# Side-chain replacements in a minibinder against UPF0342 protein D5R97_06365

The largely helical site on UPF0342 protein D5R97_06365, from Bacillota, posed a mixed chemical problem: a binder had to cover aromatic and aliphatic surface while accommodating the acidic and basic side chains around it. All structures and binding effects described here were inferred by computation, not observed.

Target sequence: MTKAKCLLKGWNKKQKPREGNCMNVYDQAHALAKSIKESDEYKQYQEAKKKLEEEEKAKEMLMEFRKFQYDVQMEQIASESKEVDREKADKLKKMYETINMNTIIKDYLAAEYRFGKMVADVSKILGDAIGLEEFEELTGTREPHENS

Starting 93-residue binder: SESIRRYLKELSEKAKEKGKEEKFSELKHLIFFLAFVLSPEQLEEVIEAIAENFDDPEALAEVFRKIADESPLPSLVFSLPPKIYKVIRKIKN

In silico complex, binder last:
């Protein structure tokens, strides 16, 4: 598909429309993927993830915290209340304090946040470049990959 | 899928009707970001869950949690589907 899209850019198959102009989106995408894998964020996250996977008790604690946090969050969103039930808020605080005392969990959450932020920043850069607002509003019919 | 495309089109039209085009723009960016970290099948499951269980937050929480647990970035994916749900609620209000 990728090479076919390059060749199909021009309606003349003998003319390679991306030859010479391709510094080339796909080469740059591969370079980006390589840079992500070589980043401190990725490496620190993979290391922290491995340590967490080796500690079953820590992993269970994190999963219990996430489940409760998630249930409270969804309940609050659905009720449109800005206020969390006092009992649930106290339990969340207690669980969070316990989580922060476990350095394996704490390091994992910090590493995941840092890597997640990098992923989010990359996604925003790509989304802005694609022009999600402009492209769909202006053209309505063009495929993003065929017309850029 | 076709049902998801129709659902999003309906939301876009409702956002225009209520002067909430900025909220629909926010929704598109959140969906794009989620698509960056989820498979197409998982993304479809999130959107379908929201459309089918809009008034059942307990059912939504279960679907969202399962998808987050199966993802390569659980904490990140954990936060996105609830944000999408919240934005859709604001568009509909």
């Amino acid at each position: 598909m990728t090479k076919a899209k390059c060749l199909l850019k021009g309606w003349n198959k003998k003319q390679k429309p991306r030859e010479g102009n391709c510094m080339n989106v796909y080469d740059q995408a591969h370079a980006l993927a390589k840079s992500i894998k070589e980043s401190d964020e990725y490496k620190q996250y993979q290391e922290a993830k491995k340590k967490l996977e080796e500690e079953e008790k820590a992993k269970e604690m994190l999963m219990e915290f996430r489940k409760f946090q998630y249930d409270v969050q969804m309940e609050q969103i659905a009720s449109e209340s800005k206020e969390v039930d006092r009992e649930k808020a106290d339990k969340l605080k207690k669980m969070y304090e316990t989580i922060n005392m476990n350095t394996i969990i704490k390091d994992y959450l910090a590493a995941e946040y840092r890597f997640g932020k990098m992923v989010a920043d990359v996604s925003k850069i790509l989304g802005d470049a694609i022009g999600l607002e402009e492209f769909e509003e202006l053209t309505g019919t063009r495929e993003p990959h065929e017309n850029s | 899928s076709e049902s998801i495309r129709r659902y999003l089109k309906e939301l876009s039209e409702k956002a225009k009707e209520k002067g909430k085009e900025e909220k629909f723009s926010e929704l598109k960016h959140l969906i794009f970001f989620l698509a960056f970290v989820l498979s197409p099948e998982q993304l479809e499951e999130v959107i379908e869950a929201i459309a089918e269980n809009f008034d059942d937050p307990e059912a939504l929480a279960e679907v969202f949690r399962k998808i987050a647990d199966e993802s390569p970035l659980p904490s990140l994916v954990f936060s996105l589907p609830p944000k999408i749900y919240k934005v859709i609620r604001k568009i509909k209000n």

In the starting model, binder helix 2 lay along the target from V119 to E136, and helix 4 faced target K67, Y70 and M74. Binder helix 5 and the preceding loop reached from target Y45 and E112 to I77 and E80. Each candidate was made from the running best and compared with it.

(1) K9S with S75G improved predicted binding. At the start of helix 5, glycine gave up serine's side-chain hydrogen bonds to target R66 and E112 but kept the backbone bond to E112. Binder P57 gained a backbone hydrogen bond to target Y70, and binder E58 a salt bridge to target K67. Position 9, in helix 1, had no lasting contact, although its contribution was not isolated. Both replacements were carried forward.

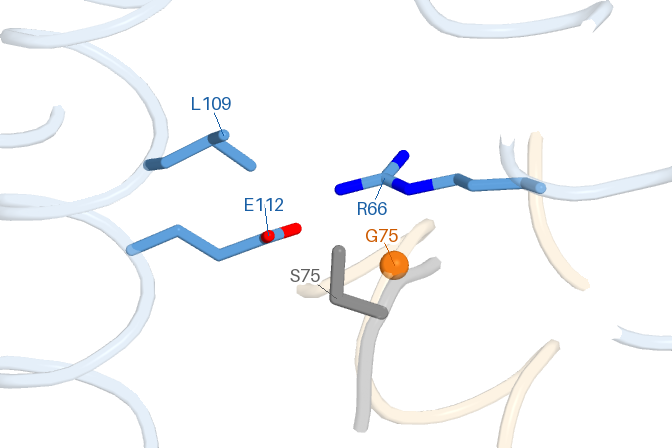
S75G is shown with the old side chain in gray, the new residue in orange and target R66, L109 and E112 in blue. Here and below, any dashes link polar atoms that lie close in one sampled model; some don't hold up in repeat predictions, and the text doesn't count them.

(2) L60V and A61S, both in helix 4, ranked lower and were dropped. Leucine had grazed target Y70 and M74, whereas valine grazed only M74. Serine stayed against target Y70 but lost alanine's backbone bond to it and contact with target K67. A hydroxyl may have suited this close packing poorly.

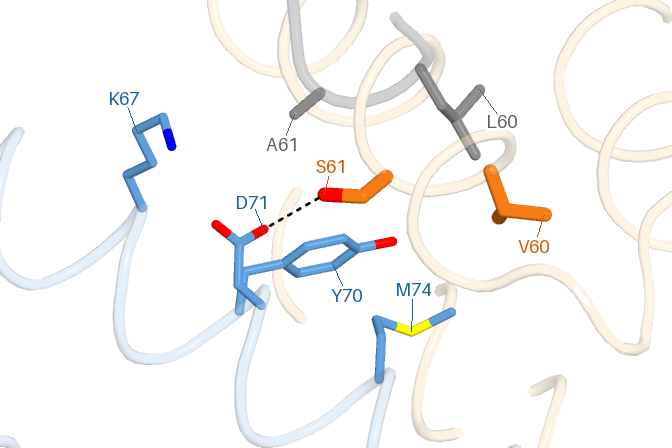
A61S and L60V are shown with target K67, Y70, D71 and M74.

(3) With L76Y and K86L in helix 5, predicted binding was weaker, and neither was kept. Tyrosine touched target F115 as well as G116, while leucine 86 maintained lysine's contact with target I77. These local contacts did not explain the decline, but binder P57 and E58 lost their bonds to the target.

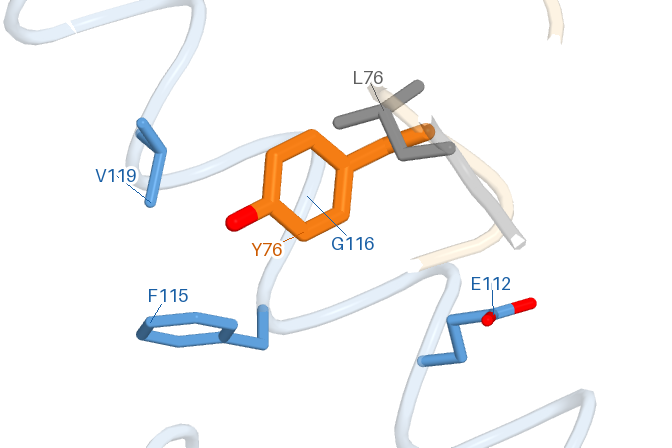
L76Y is shown with target E112, F115, G116 and V119.

(4) The helix 4 pair E58W and A61D ranked far worse and was discarded. The binder could not be placed reliably, leaving its contacts unknown. Tryptophan could not reproduce glutamate's salt bridge to target K67, and aspartate put a charge where alanine had rested against target Y70; either might have contributed.

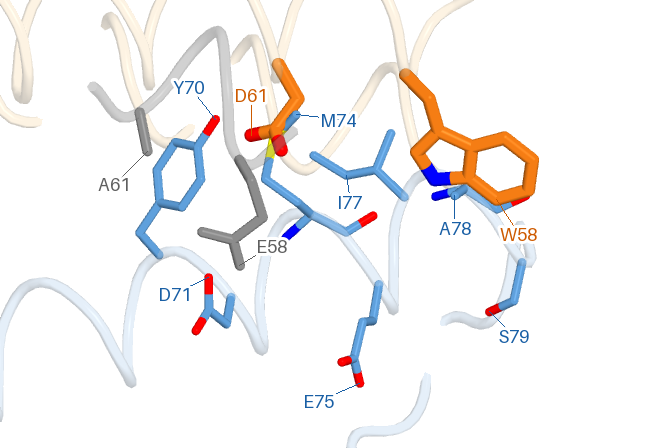
A61D and E58W are overlaid on the earlier design's pose, with target Y70, D71, M74 and A78.

(5) R89K in helix 5 and N93P at the C terminus reduced predicted binding and were not retained. Lysine preserved the salt bridge to target E80 and added contact with I77 and A78, while proline lost asparagine's faint contact with E80. Conserving charge was thus insufficient in this pair, and the bonds from binder P57 and E58 disappeared.

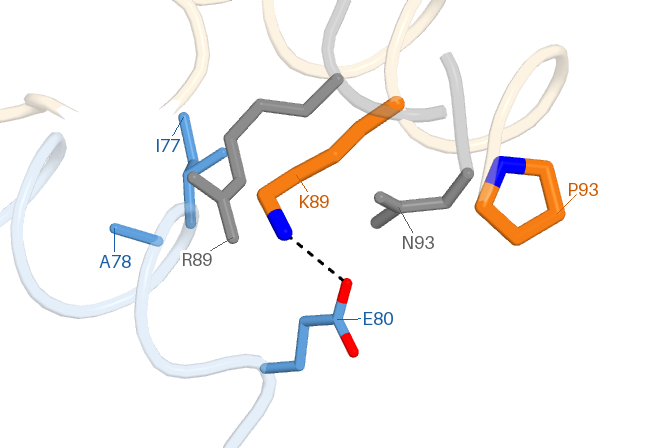
R89K and N93P are shown with target I77, A78 and E80.

(6) The candidate carrying F36M and P74A ranked lower and was set aside. In helix 2, phenylalanine had covered target V119, V122, S123 and L126, but methionine reached only S123, suggesting that this mostly nonpolar patch preferred a broad ring. Position 74, in helix 5, only brushed the target before and after.

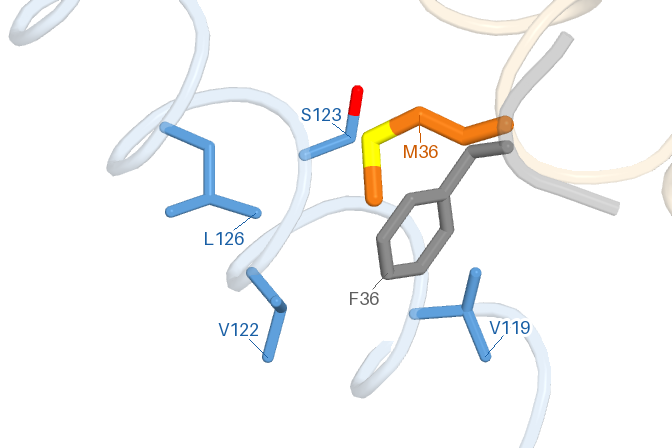
F36M is shown with target V119, V122, S123 and L126.

(7) F78V with P82H, both in helix 5, greatly weakened predicted binding, so the running best stood. Valine kept contact with target Y70 but lost R66 and K67. Histidine left target Y70 and M74, touching Q73 and I77. Together they probably loosened the nonpolar packing around that tyrosine.

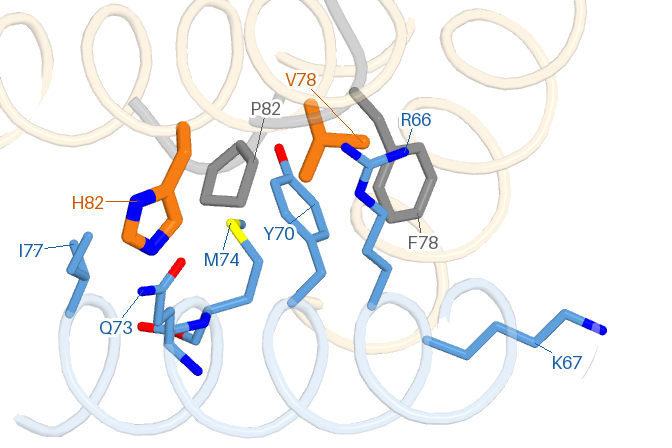
P82H and F78V are shown with target R66, K67, Y70, Q73, M74 and I77.

(8) E22A in helix 2 and R65D in helix 4 made binding far less likely, by the model, and were dropped. Neither original residue had a persistent contact in the running best, and no dependable pose emerged, so contacts offered no explanation. Charge reversal near target K67 was one possible factor.

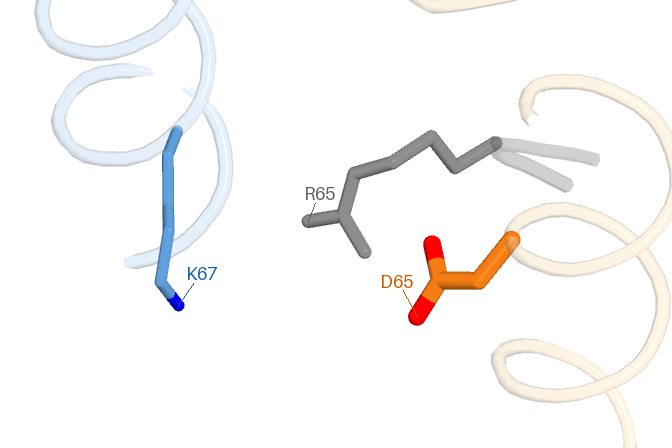
R65D is shown with target K67.

(9) L73M and R89E ranked worse and were not adopted. The loop leucine had nestled among target Y45, F115, G116 and V119, whereas methionine met only F115, perhaps fitting less well without a branch. Glutamate 89 paired with target K82, replacing arginine's bridge to E80, and the binder shifted.

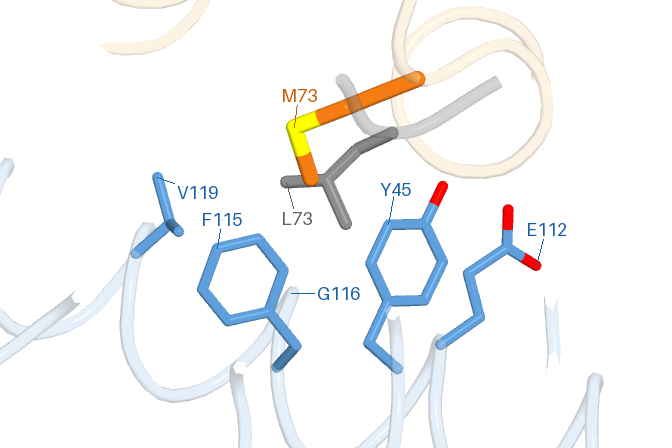
L73M is shown with target Y45, F115, G116 and V119.

(10) For P72V with R89V, predicted binding was reduced, and the running best remained. Loop position 72 kept its backbone hydrogen bond to target Y45. Valine 89, short and uncharged, merely skimmed target I77 and E80. Loss of arginine's salt bridge may have contributed, as may loss of the bonds from binder P57 and E58.

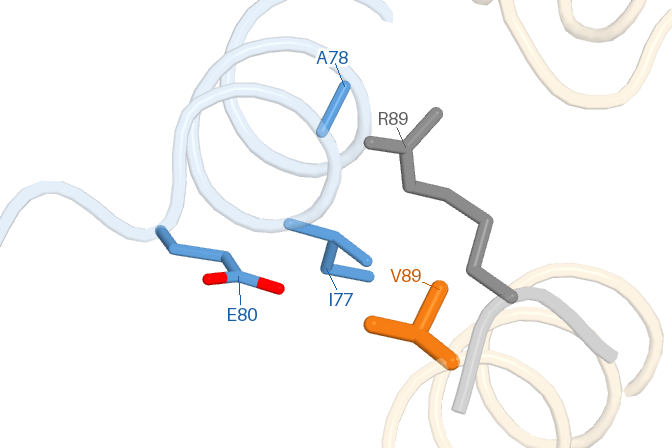
R89V is shown with target I77, A78 and E80.

(11) F32L and G75R ranked far lower and were discarded. In helix 2, phenylalanine had lain across target S123, L126, G127 and I130; leucine touched F135 instead. Arginine 75 kept the backbone bond to target E112 and also leaned against that residue. Vacating the ring's patch and adding bulk at binder position 75 were both plausible costs.

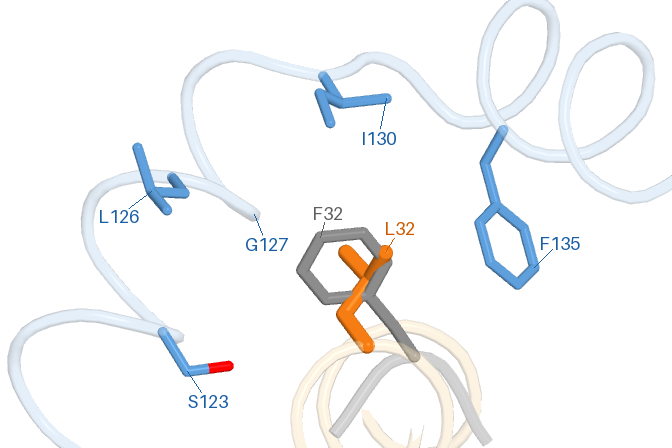
F32L is shown with target S123, L126, G127, I130 and F135.

(12) With F36S and G75R, predicted binding was much weaker, and neither was kept. Small, polar serine lost the ring's hold on target V119, V122, S123 and L126, and the binder moved. Arginine again preserved the backbone bond to target E112, and its share of the decline could not be separated.

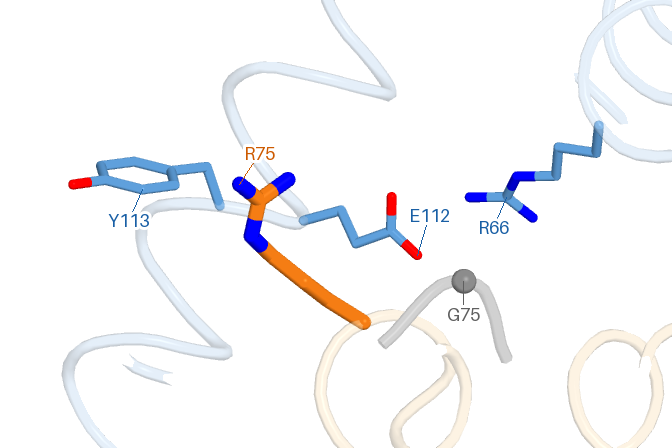
G75R is shown with target R66, E112 and Y113.

(13) F32L paired with P81I ranked worse and was dropped. Leucine again left phenylalanine's patch for target F135, while isoleucine in helix 5 only brushed target Y70, against which proline had packed. The pose shifted, and binder F33 and F36 lost target V119. Both F32L candidates suggested that the ring mattered, though neither isolated it.

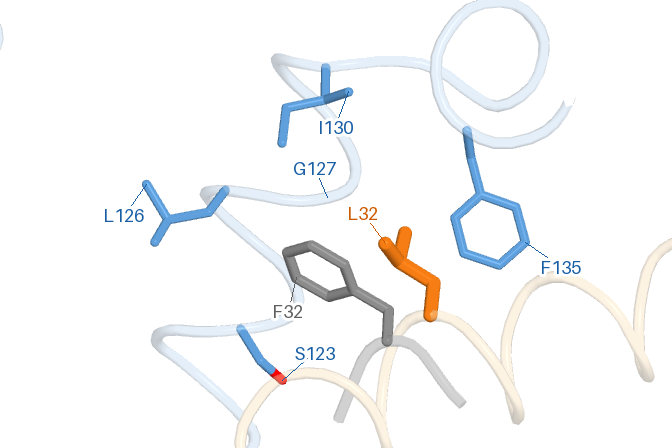
F32L is shown alongside target S123, L126, G127, I130 and F135.

(14) E22F with E58D sharply reduced predicted binding and was set aside. Binder position 22 still made no lasting contact. Aspartate 58 lost the salt bridge to target K67 yet remained near the like-charged target D71. Shortening the acid may have removed an attraction while leaving a repulsion.

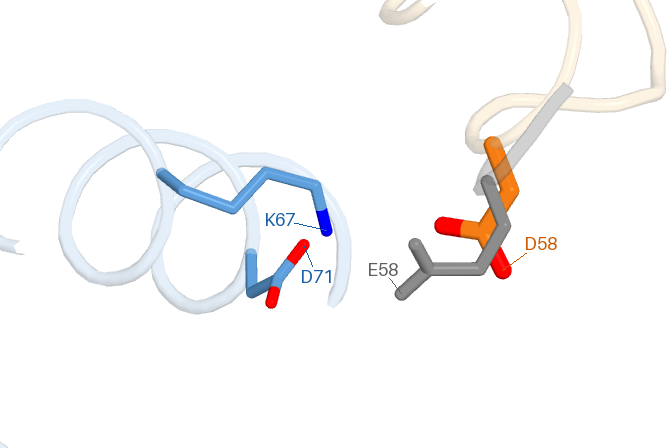
E58D is shown with target K67 and D71.

(15) The helix 5 replacements P82L and R89F ranked lower and were not retained. Leucine kept proline's contacts with target Y70, Q73 and M74 and added I77. Phenylalanine rested on target I77 and E80 without a salt bridge. The added packing apparently did not offset the lost polar interactions, including those of binder P57 and E58.

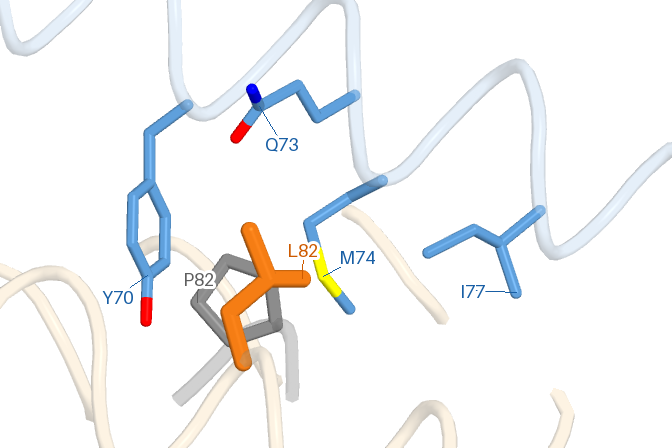
P82L is shown with target Y70, Q73, M74 and I77.

(16) L76M and Y85M, in helix 5, ranked higher, and this candidate became the running best. Methionine 76 sat on target G116 as leucine had. Methionine 85 kept target M74 but released I77, whose backbone gained a hydrogen bond from binder R89. Flexible side chains may have settled more easily, but the contacts gave no clear cause.

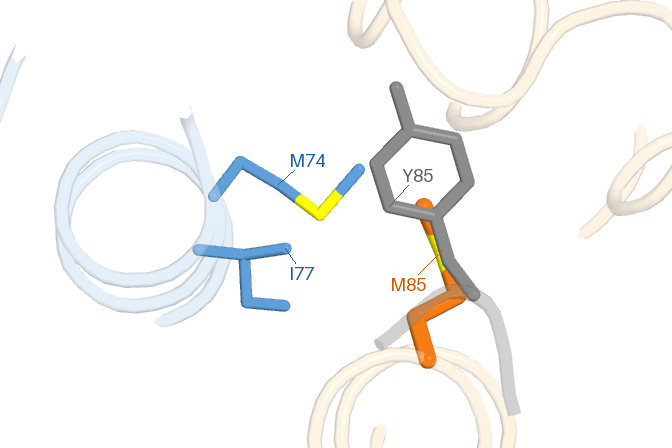
Y85M is shown with target M74 and I77.

(17) With P81M and K86R in helix 5, predicted binding was stronger, and both were carried forward. In this background, position 81 had no stable target contact before or after, and arginine lay against target I77 as lysine had. Binder H29, in helix 2, gained contact with target E133, but local contacts left the improvement unexplained.

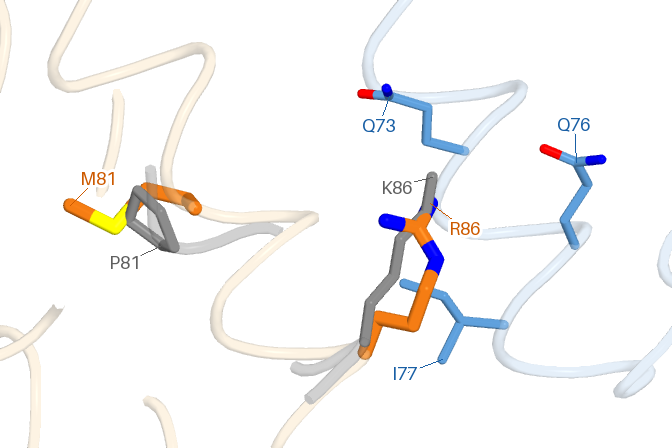
K86R and P81M are shown with target Q73, Q76 and I77.

Candidate 17 was the best overall, combining K9S, S75G, L76M, P81M, Y85M and K86R. It ranked far better than the start, and its interface was predicted with confidence.

Final binder: SESIRRYLSELSEKAKEKGKEEKFSELKHLIFFLAFVLSPEQLEEVIEAIAENFDDPEALAEVFRKIADESPLPGMVFSLMPKIMRVIRKIKN

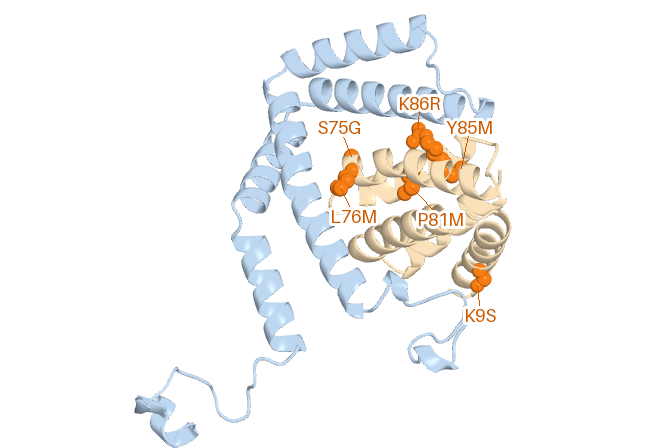
The final complex is shown with the target in pale blue, the binder in pale orange and side chains differing from the start as orange spheres.

Because replacements came in pairs, preferences at single positions remained inferences. The predictions favored aromatic rings at binder positions 32 and 36, alongside F33, covering the target from V119 to I130, and leucine at 73 against target Y45 and F115. Around target Y70, they favored binder A61, F78 and P82, a combination of small and aromatic nonpolar residues. Glutamate at binder 58 reached target K67; this bridge and the backbone bond from binder P57 to target Y70 vanished in many lower-ranked candidates.

In helix 5, the predictions favored glycine at 75, with its backbone bonded to target E112, methionines at 76, 81 and 85, and arginines at 86 and 89. Every candidate replacing binder R89 ranked lower, although in the final model it rested on target I77 without its earlier salt bridge. The predictions argued against removing the interface phenylalanines, shortening the acid at binder 58, placing acids at 61 or 65, or putting arginine at 75.